# Substitutions in a minibinder against a Ruminococcus single-stranded DNA-binding protein

The target is single-stranded DNA-binding protein from Ruminococcus, possibly one domain of it.

Target sequence: MLNKFLVAGRMTADPEIKTVGDNRLCKFTIACERPKRKGEEKTETDFFTCTAWNRNADVVVDWFGKGDIITLVGAVHINQYEKNGEKRNSTEVKVEEIHFSGGKKNNNTNAGSDEEPLF

Starting minibinder: SEEIEREEMRLFNMLQELWDMLEELDRMVEDRELMNELYDMYYEGIDLFMDDDLAEARRVMEEARRRIEEARRAAEAQ

Predicted structure:
């Protein structure tokens, strides 16, 4: 069955990475603001925990940090169940593709480059 | 140390095996409560591994593997 989750959001912190031999595992969370409700001063924010492996982990760590916008495609799992009478709910995104859409923010500067071309 | 590195590699490989096992089981089983719990155990394993709690990560991952294998055998017997 098709499970593709397309999202753009802001990194809530620098990504966490663990390296074991030639393998890398990266974990990070993105924040996605919902549209502002009429008459409200604040917006609702959705948070997605993302996991990236190996080459995808490298891209996240090398190019993205706190406050940066990241665009990605992944598989999403929404895990709702009851354990010991307690309701549990989690949303997890396994990263499959990372896309550079728009310019990079100032906290992740590439030397000699202002912005990446769209193509 | 070599002992810690060997355990990290073992757990890293186990995470990859668990994912493959979960995807296969998900195609065989319609019990969504069970599948959701097993996926959450996998992600708990990742969290513990990232936090360097290797002993607890191993315990969670081994329990997840055992439960996945048990569910798989039950599904194949049908």
């Amino acid at each position: 069955m098709l499970n593709k989750f397309l999202v753009a959001g802001r990194m809530t912190a620098d990504p966490e990475i663990k390296t074991v031999g030639d393998n890398r595992l990266c974990k990070f969370t993105i924040a996605c603001e919902r549209p502002k409700r009429k008459g409200e001063e604040k917006t609702e924010t959705d948070f997605f925990t993302c996991t990236a492996w190996n080459r995808n982990a490298d891209v996240v760590v090398d190019w993205f940090g706190k406050g940066d916008i990241i665009t990605l495609v992944g598989a999403v799992h929404i895990n709702q169940y009851e354990k010991n009478g307690e309701k549990r709910n989690s949303t997890e995104v396994k990263v499959e593709e990372i896309h550079f859409s728009g310019g990079k923010k100032n906290n992740n500067t590439n030397a000699g480059s202002d912005e990446e071309p769209l193509f | 140390s070599e002992e810690i590195e060997r355990e990290e590699m073992r757990l890293f490989n186990m995470l990859q095996e668990l994912w493959d096992m979960l995807e296969e089981l998900d195609r065989m089983v319609e019990d969504r409560e069970l599948m959701n719990e097993l996926y959450d155990m996998y992600y708990e394993g990742i969290d513990l591994f990232m936090d360097d709690d290797l002993a607890e990560a191993r315990r969670v991952m081994e329990e997840a593997r055992r439960r996945i294998e048990e569910a798989r055998r039950a599904a194949e017997a049908q």

Every structure and outcome here comes from computational prediction, and none has been measured in an experiment.

1. The first variant combines Y43I, I46M and D47N in the binder's second helix. Tyr43 hydrogen-bonds to target His77 and rests against Glu92, Ile46 grazes target Leu25, Thr51 and Trp53, and Asp47 forms a salt bridge with target Lys27. The variant comes out far behind the starting design in the prediction. It has no reliable placement on the target, perhaps because two polar anchors go at once. The start remains the working design.

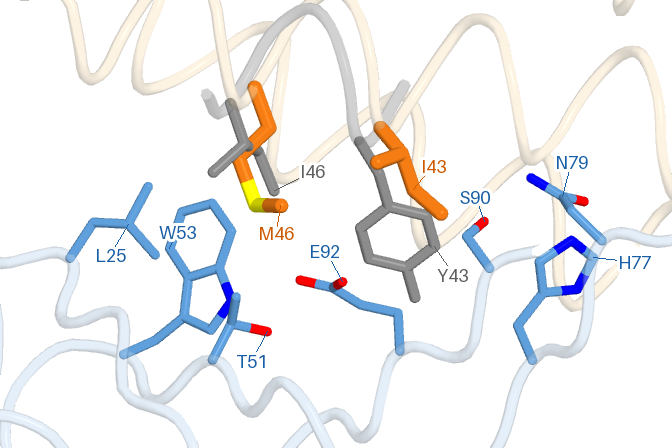
Y43I and I46M, with old side chains in gray, new ones in orange, and target residues including Leu25, His77 and Glu92 in blue. Throughout, dashed lines are the polar contacts of just the one model drawn; the description keeps to bonds found in a majority of the models.

2. Next come F12S and Y43L. Phe12, in the binder's first helix, lies against target Val20, Asn23, Arg24 and Trp53, while Tyr43 reaches target His77 and Glu92. This is expected to be a far weaker binder, and no convincing complex emerges. Serine offers little packing surface and leucine's side chain cannot hydrogen-bond, so either could be responsible.

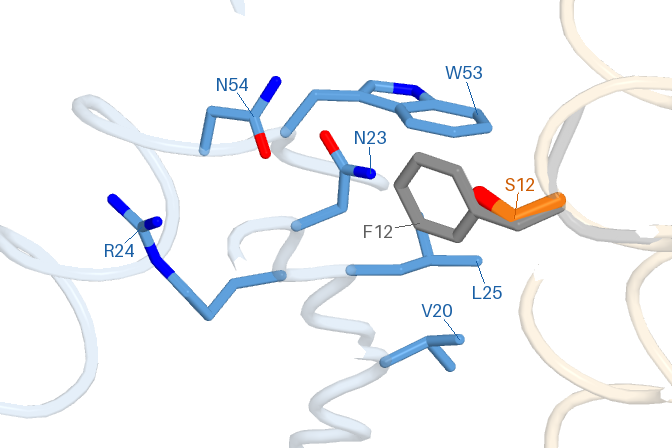
F12S, laid onto the working design's pose, near target Val20, Asn23 and Trp53.

3. F12Y adds a hydroxyl to the ring beside target Val20 and Trp53, and D52E lengthens a binder loop residue that pairs with target Lys18. The prediction puts the variant far behind, with its position uncertain. Even conservative substitutions can matter: the hydroxyl may lack a partner, or the longer acid may fit its salt bridge poorly.

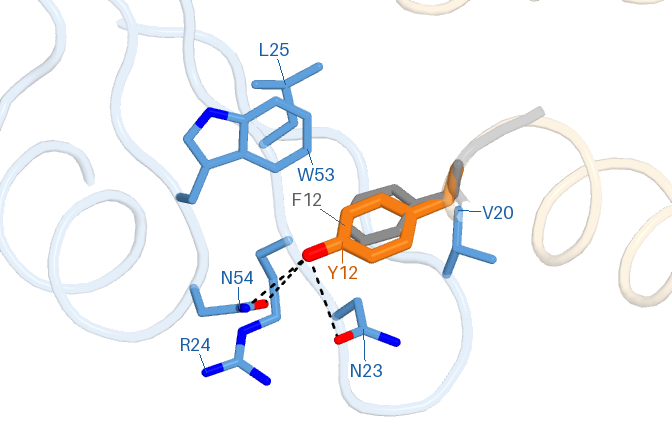
F12Y among target Val20, Asn23, Arg24 and Trp53.

4. F12H alone changes the ring that meets target Val20, Asn23, Arg24 and Trp53. A much weaker binder is expected, and it finds no dependable pose. Histidine is aromatic but considerably more polar than phenylalanine, which suggests that this patch prefers a nonpolar partner.

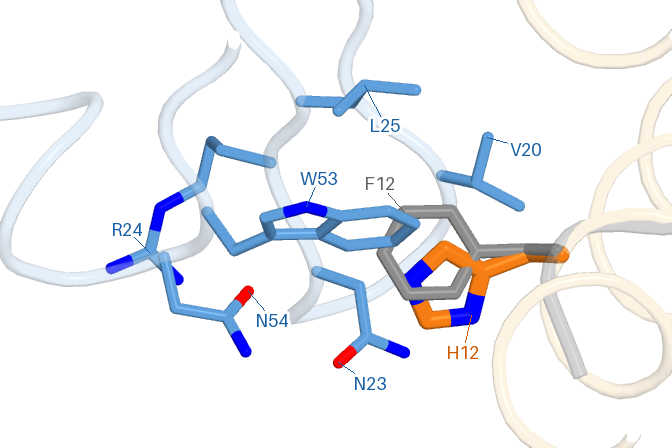
F12H, superimposed on the working design's pose, beside target Val20, Asn23 and Trp53.

5. L15I swaps the binder leucine touching target Trp53 for its isomer. The variant comes out behind in the prediction. Ile15 still touches the same tryptophan, so the contacts do not explain the loss. Branching closer to the backbone may alter the fit or suit the helix less well.

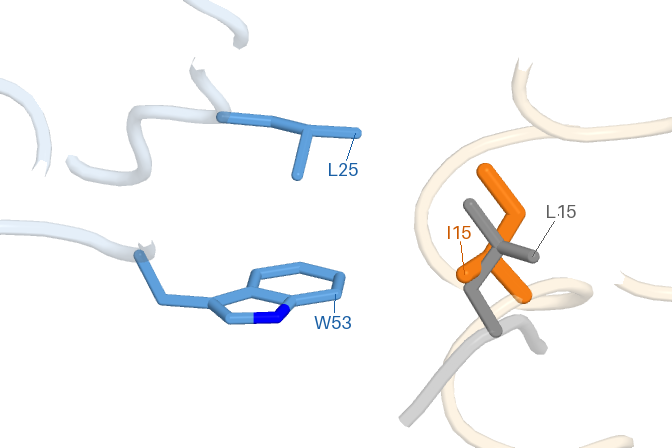
L15I with target Leu25 and Trp53.

6. I46Y, D47Q and M50V arrive together. Ile46 lightly touches target Leu25, Thr51 and Trp53, Asp47 pairs with target Lys27, and Met50 covers target Glu16, Ile17, Lys18 and Leu25. Predicted binding is far weaker, with no trustworthy arrangement of the chains. Crowding by tyrosine, loss of the charge and valine's short reach are all plausible causes.

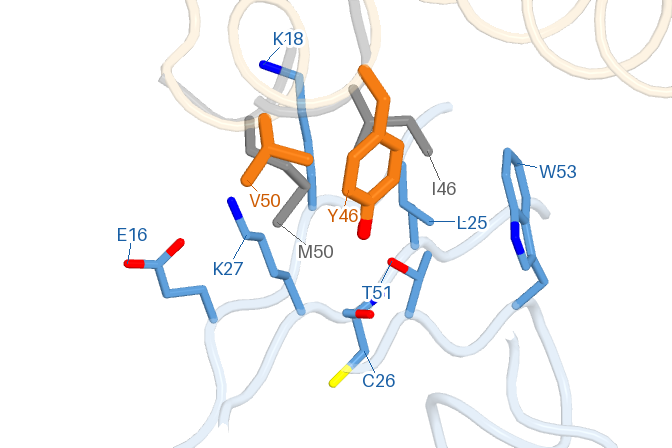
M50V and I46Y, laid onto the working design's pose, near target Lys18, Leu25 and Thr51.

7. E8R reverses the charge of binder Glu8, which forms a salt bridge with target Lys18 and also touches Val20. The variant falls far behind in the prediction and cannot be placed with confidence. The likely reason is that an attraction to the lysine becomes a repulsion.

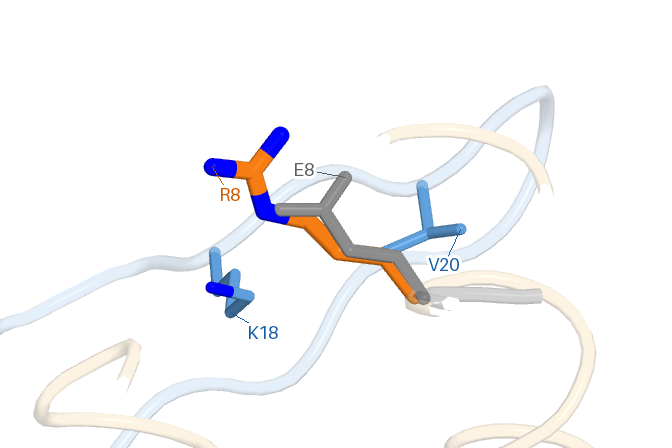
E8R, overlaid on the working design's pose, with target Lys18 and Val20.

8. Y39W enlarges the second-helix ring that lies against target His77. This variant comes out ahead in the prediction. Trp39 keeps that contact, and binder Tyr43 now packs against the histidine too. The broader indole ring probably helps the two aromatic residues fit around it. Y39W is carried into the working design.

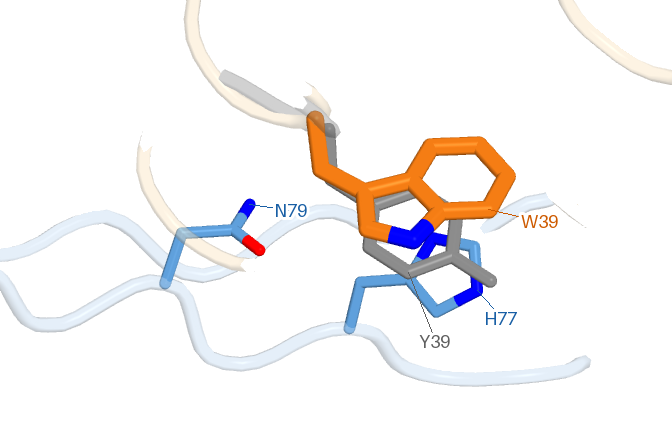
Y39W beside target His77 and Asn79.

9. F12A is paired with D40P. In the working design, Phe12 touches target Asn23, Arg24 and Trp53, and Asp40 hydrogen-bonds to target Tyr81 and Ser90. The result is expected to be a weaker binder. Ala12 reaches only Asn23, Pro40 sits against target Asn79 and Tyr81 without those bonds, and binder Glu33 and Asn36 lose hold of Tyr81. New hydrogen bonds from binder Asn13 and Gln16 to target Asn23 apparently cannot compensate, and proline may also distort the helix.

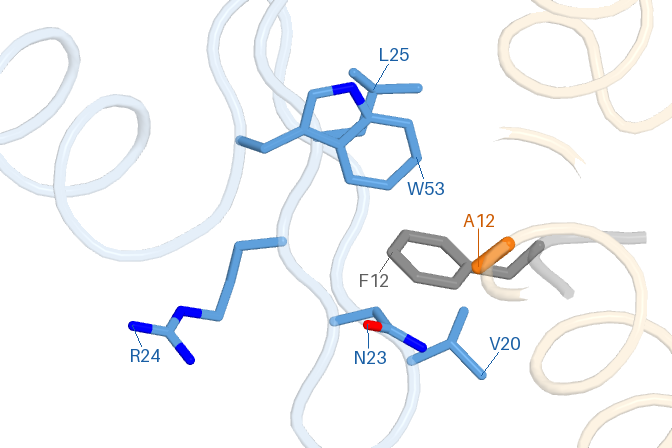
F12A with target Asn23, Arg24 and Trp53.

10. F49W and M50F alter neighbors near the end of the second helix. Phe49 contacts target Lys18, Val20 and Leu25, while Met50 contacts target Glu16, Ile17, Lys18 and Leu25. A stronger binder is expected. Both new rings keep those partners, Phe50 extends to target Cys26 and Lys27, and binder Ile46 settles against target Leu25 and Thr51, although binder Glu8 loses its packing against Lys18. Fuller coverage of these strands probably explains the gain, and both substitutions join the working design.

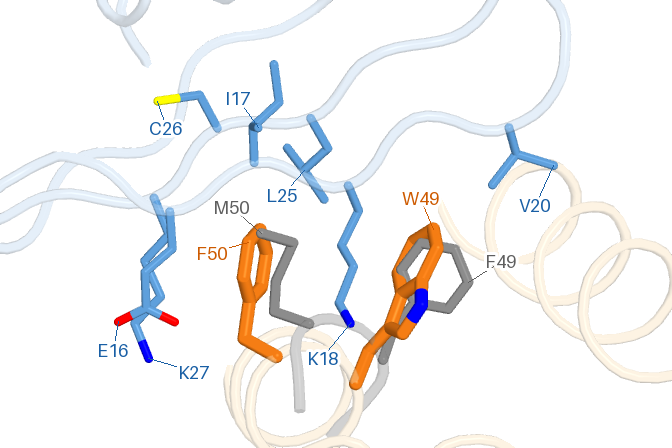
M50F and F49W with target Glu16, Lys18, Val20, Leu25 and Lys27.

11. This variant carries E37P, D47E and F50V. Glu37 leans on target Tyr81, Asp47 pairs with target Lys27 close to the target's acidic Glu92, and Phe50 spans the target strands bearing Lys18 and Leu25. In the prediction it lands far behind, without a settled pose. A helix-breaking proline, a displaced charge or the missing ring could each contribute.

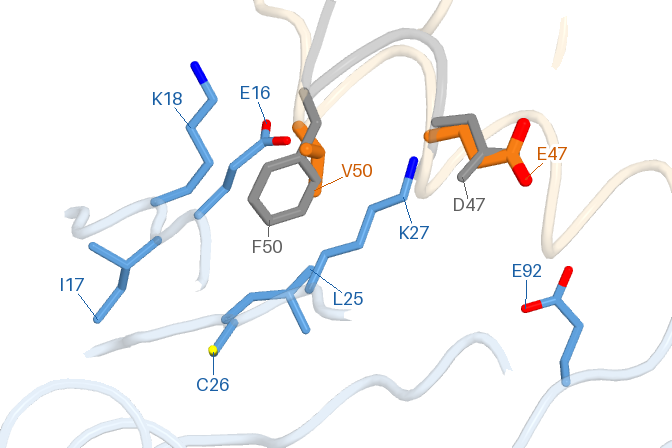
F50V and D47E, laid onto the working design's pose, near target Leu25, Lys27 and Glu92.

12. E30D shortens a binder loop residue that has no consistent contact with the target. The prediction comes out about level. Asp30 likewise has no steady partner, so keeping the charge at this site probably changes little. The working design retains Glu30.

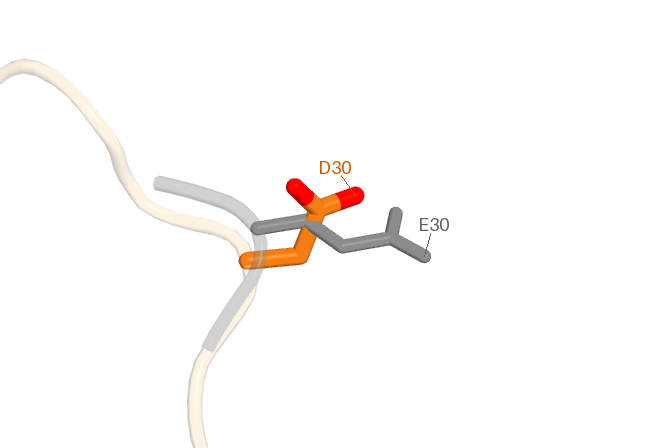
E30D, with no target residue near enough to be drawn.

13. W39Y and W49F restore two starting residues. Trp39 rests on target His77, and Trp49 on target Lys18, Val20 and Leu25. The pair comes out behind in the prediction. Tyr39 still meets His77, but binder Tyr43 stops packing there, and Phe49 keeps only Lys18. Thinner packing may be the cause, even though binder Gln16 gains contact with target Trp53.

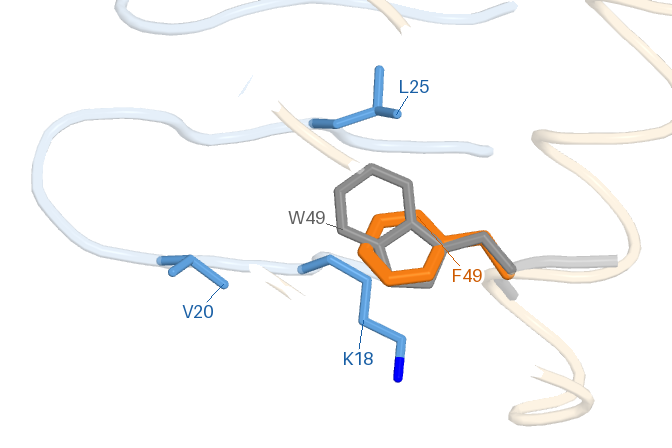
W49F beside target Lys18, Val20 and Leu25.

14. E8L, L15W and D47E involve both helices. Glu8 and Asp47 form salt bridges with target Lys18 and Lys27, respectively, and Leu15 touches target Trp53. The variant is expected to be a far weaker binder, and its docking is unresolved. Trp15 may be too bulky for the site, but its effect cannot be separated from removing one acid and lengthening another.

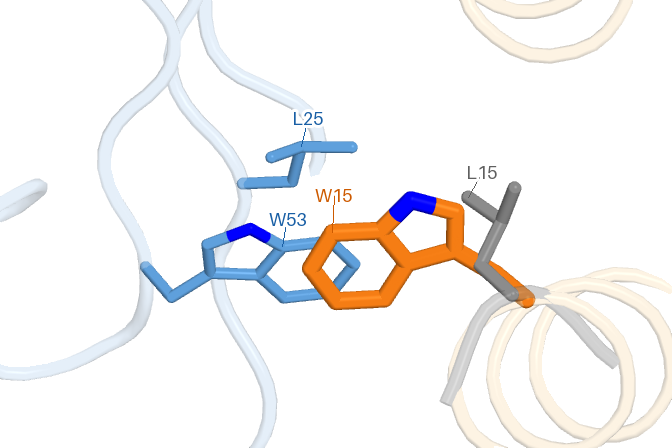
L15W, superimposed on the working design's pose, with target Leu25 and Trp53.

15. N36Y, E37M and D40E change binder residues that all touch target Tyr81. Asn36 also hydrogen-bonds to the backbone of target Gln80, and Asp40 to target Tyr81 and Ser90. The prediction leaves this variant far behind. Tyr36 lies against target Asn79, Tyr81, Arg88 and Asn89 without the backbone bond, Met37 has no lasting contact, and Glu40 keeps only Ser90. Binder Glu33 also loses its bond to the backbone of target Glu82. Well-placed hydrogen bonds seem to matter more than bulk along this strand.

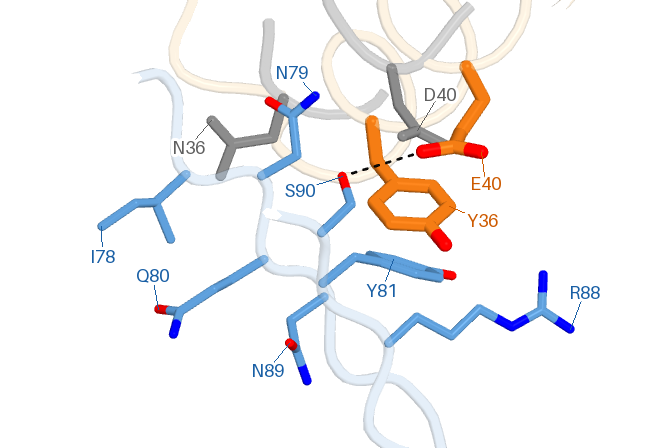
N36Y and D40E near target Gln80, Tyr81, Arg88 and Ser90.

16. The next substitutions are E8Q, M9L and E37Y. Glu8 pairs with target Lys18, both Glu8 and Met9 touch target Val20, and Glu37 touches target Tyr81. Much weaker binding is predicted. Gln8 keeps Val20 without the salt bridge, Leu9 only brushes target Val20 and Asn23, and Tyr37 stays on Tyr81. Elsewhere, binder Asp40 loses target Ser90, and binder Ile46 loses target Leu25 and Thr51. Despite a new backbone hydrogen bond from binder Trp49 to Lys18, the binder may sit less snugly overall.

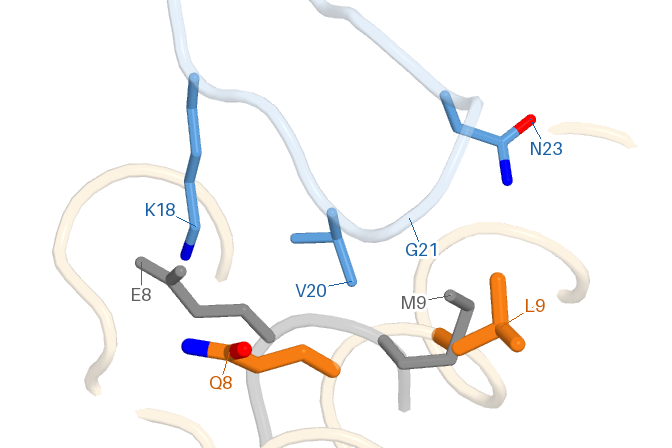
E8Q and M9L with target Lys18, Val20, Gly21 and Asn23.

17. W39Y now appears alone, shrinking the ring against target His77. It comes out far behind in the prediction. Tyr39 retains that contact, but binder Tyr43 no longer packs against His77, nor binder Ile46 against target Thr51. Tryptophan therefore seems to support its neighbors' fit. The contacts do not explain why the loss exceeds that of variant 13, which also carries W49F, and that comparison cautions against crediting Trp49 by itself.

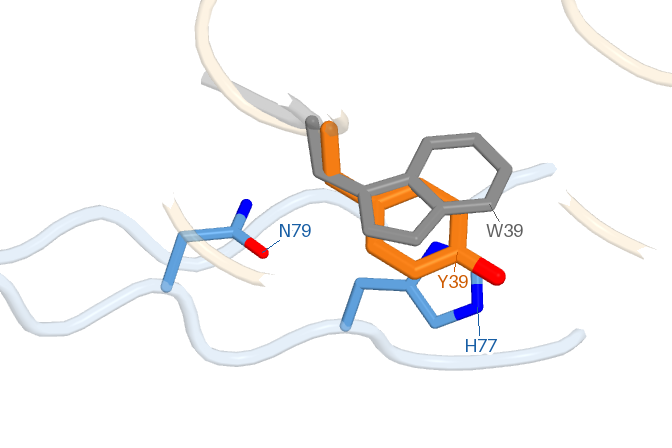
W39Y beside target His77 and Asn79.

18. E37D and F50D place aspartate at two binder sites. Glu37 contacts target Tyr81, while Phe50 covers target Glu16 through Lys18 and Leu25 through Lys27. The variant is expected to be a far weaker binder, and no credible bound pose appears. A small acid probably suits Phe50's site poorly, given the nonpolar Leu25 and like-charged Glu16, though E37D may share the blame.

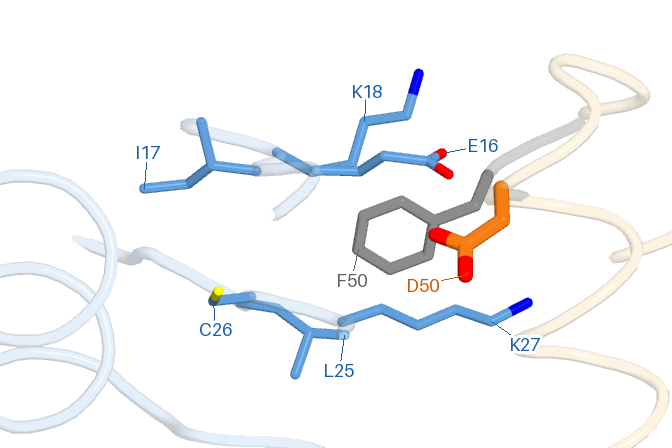
F50D, overlaid on the working design's pose, near target Glu16, Lys18, Leu25 and Lys27.

19. M9Q, F12V and Q16L all lie in the first helix. Met9 touches target Val20, Phe12 touches target Asn23, Arg24 and Trp53, and Gln16 has no steady partner in the working design. The variant comes out ahead in the prediction. Gln9 keeps Val20, Val12 meets Val20 and Asn23, and Leu16 takes up Trp53, while binder Glu8 loses its salt bridge with target Lys18. Leucine may supply the nonpolar contact that the ring gives up, but no substitution is isolated. All three enter the working design.

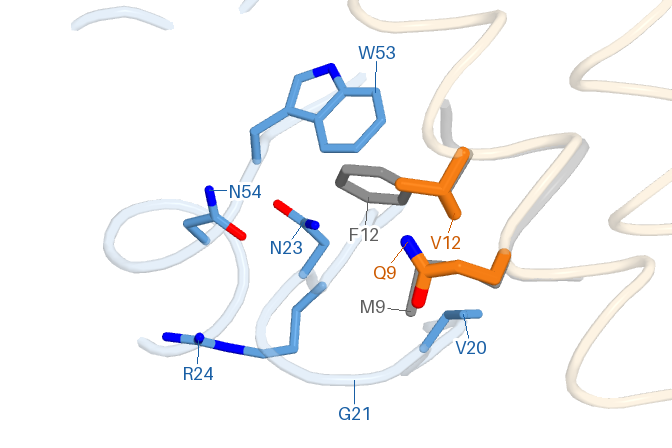
F12V and M9Q with target Val20, Asn23, Arg24 and Trp53.

Variant 19 is the best design overall. It carries M9Q, F12V, Q16L, Y39W, F49W and M50F, and comes out far ahead of the start in the prediction, with a confidently modelled interface.

Final sequence: SEEIEREEQRLVNMLLELWDMLEELDRMVEDRELMNELWDMYYEGIDLWFDDDLAEARRVMEEARRRIEEARRAAEAQ

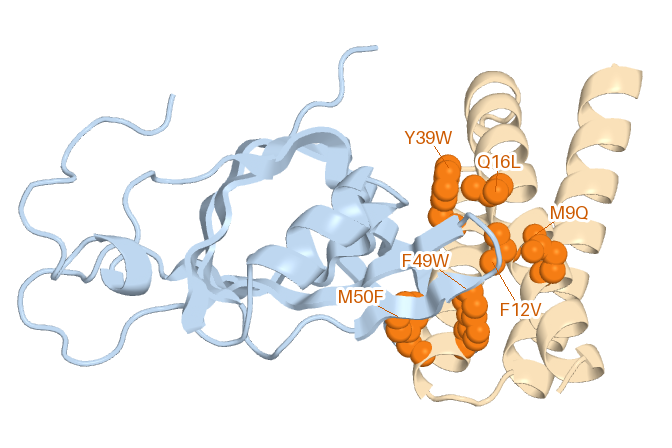
The whole final complex, with the target in pale blue, the binder in pale orange, and side chains that differ from the start as orange spheres.

Against this target, the predictions favor broad aromatic side chains laid across its strands. Binder Trp39 has the clearest support, joining Trp19 and Tyr43 around target His77. Binder Trp49 and Phe50 are favored as a pair over target Lys18 and Leu25, with the binder's Ile46 alongside. On the first helix, nonpolar Val12, Leu15 and Leu16 together cover target Val20 and Trp53.

The favored designs also keep short polar side chains: binder Asn36 for the backbone of target Gln80, Asp40 for target Tyr81 and Ser90, and Asp47 and Asp52 for target Lys27 and Lys18, respectively. These change only alongside other substitutions, so their individual importance is inferred.

The predictions argue directly against arginine at binder position 8, histidine at 12, isoleucine at 15 and a return to tyrosine at 39. With less certainty, they disfavor other polar residues at 12, small or acidic residues at 50, aliphatic replacements for Tyr43, and proline within the second helix.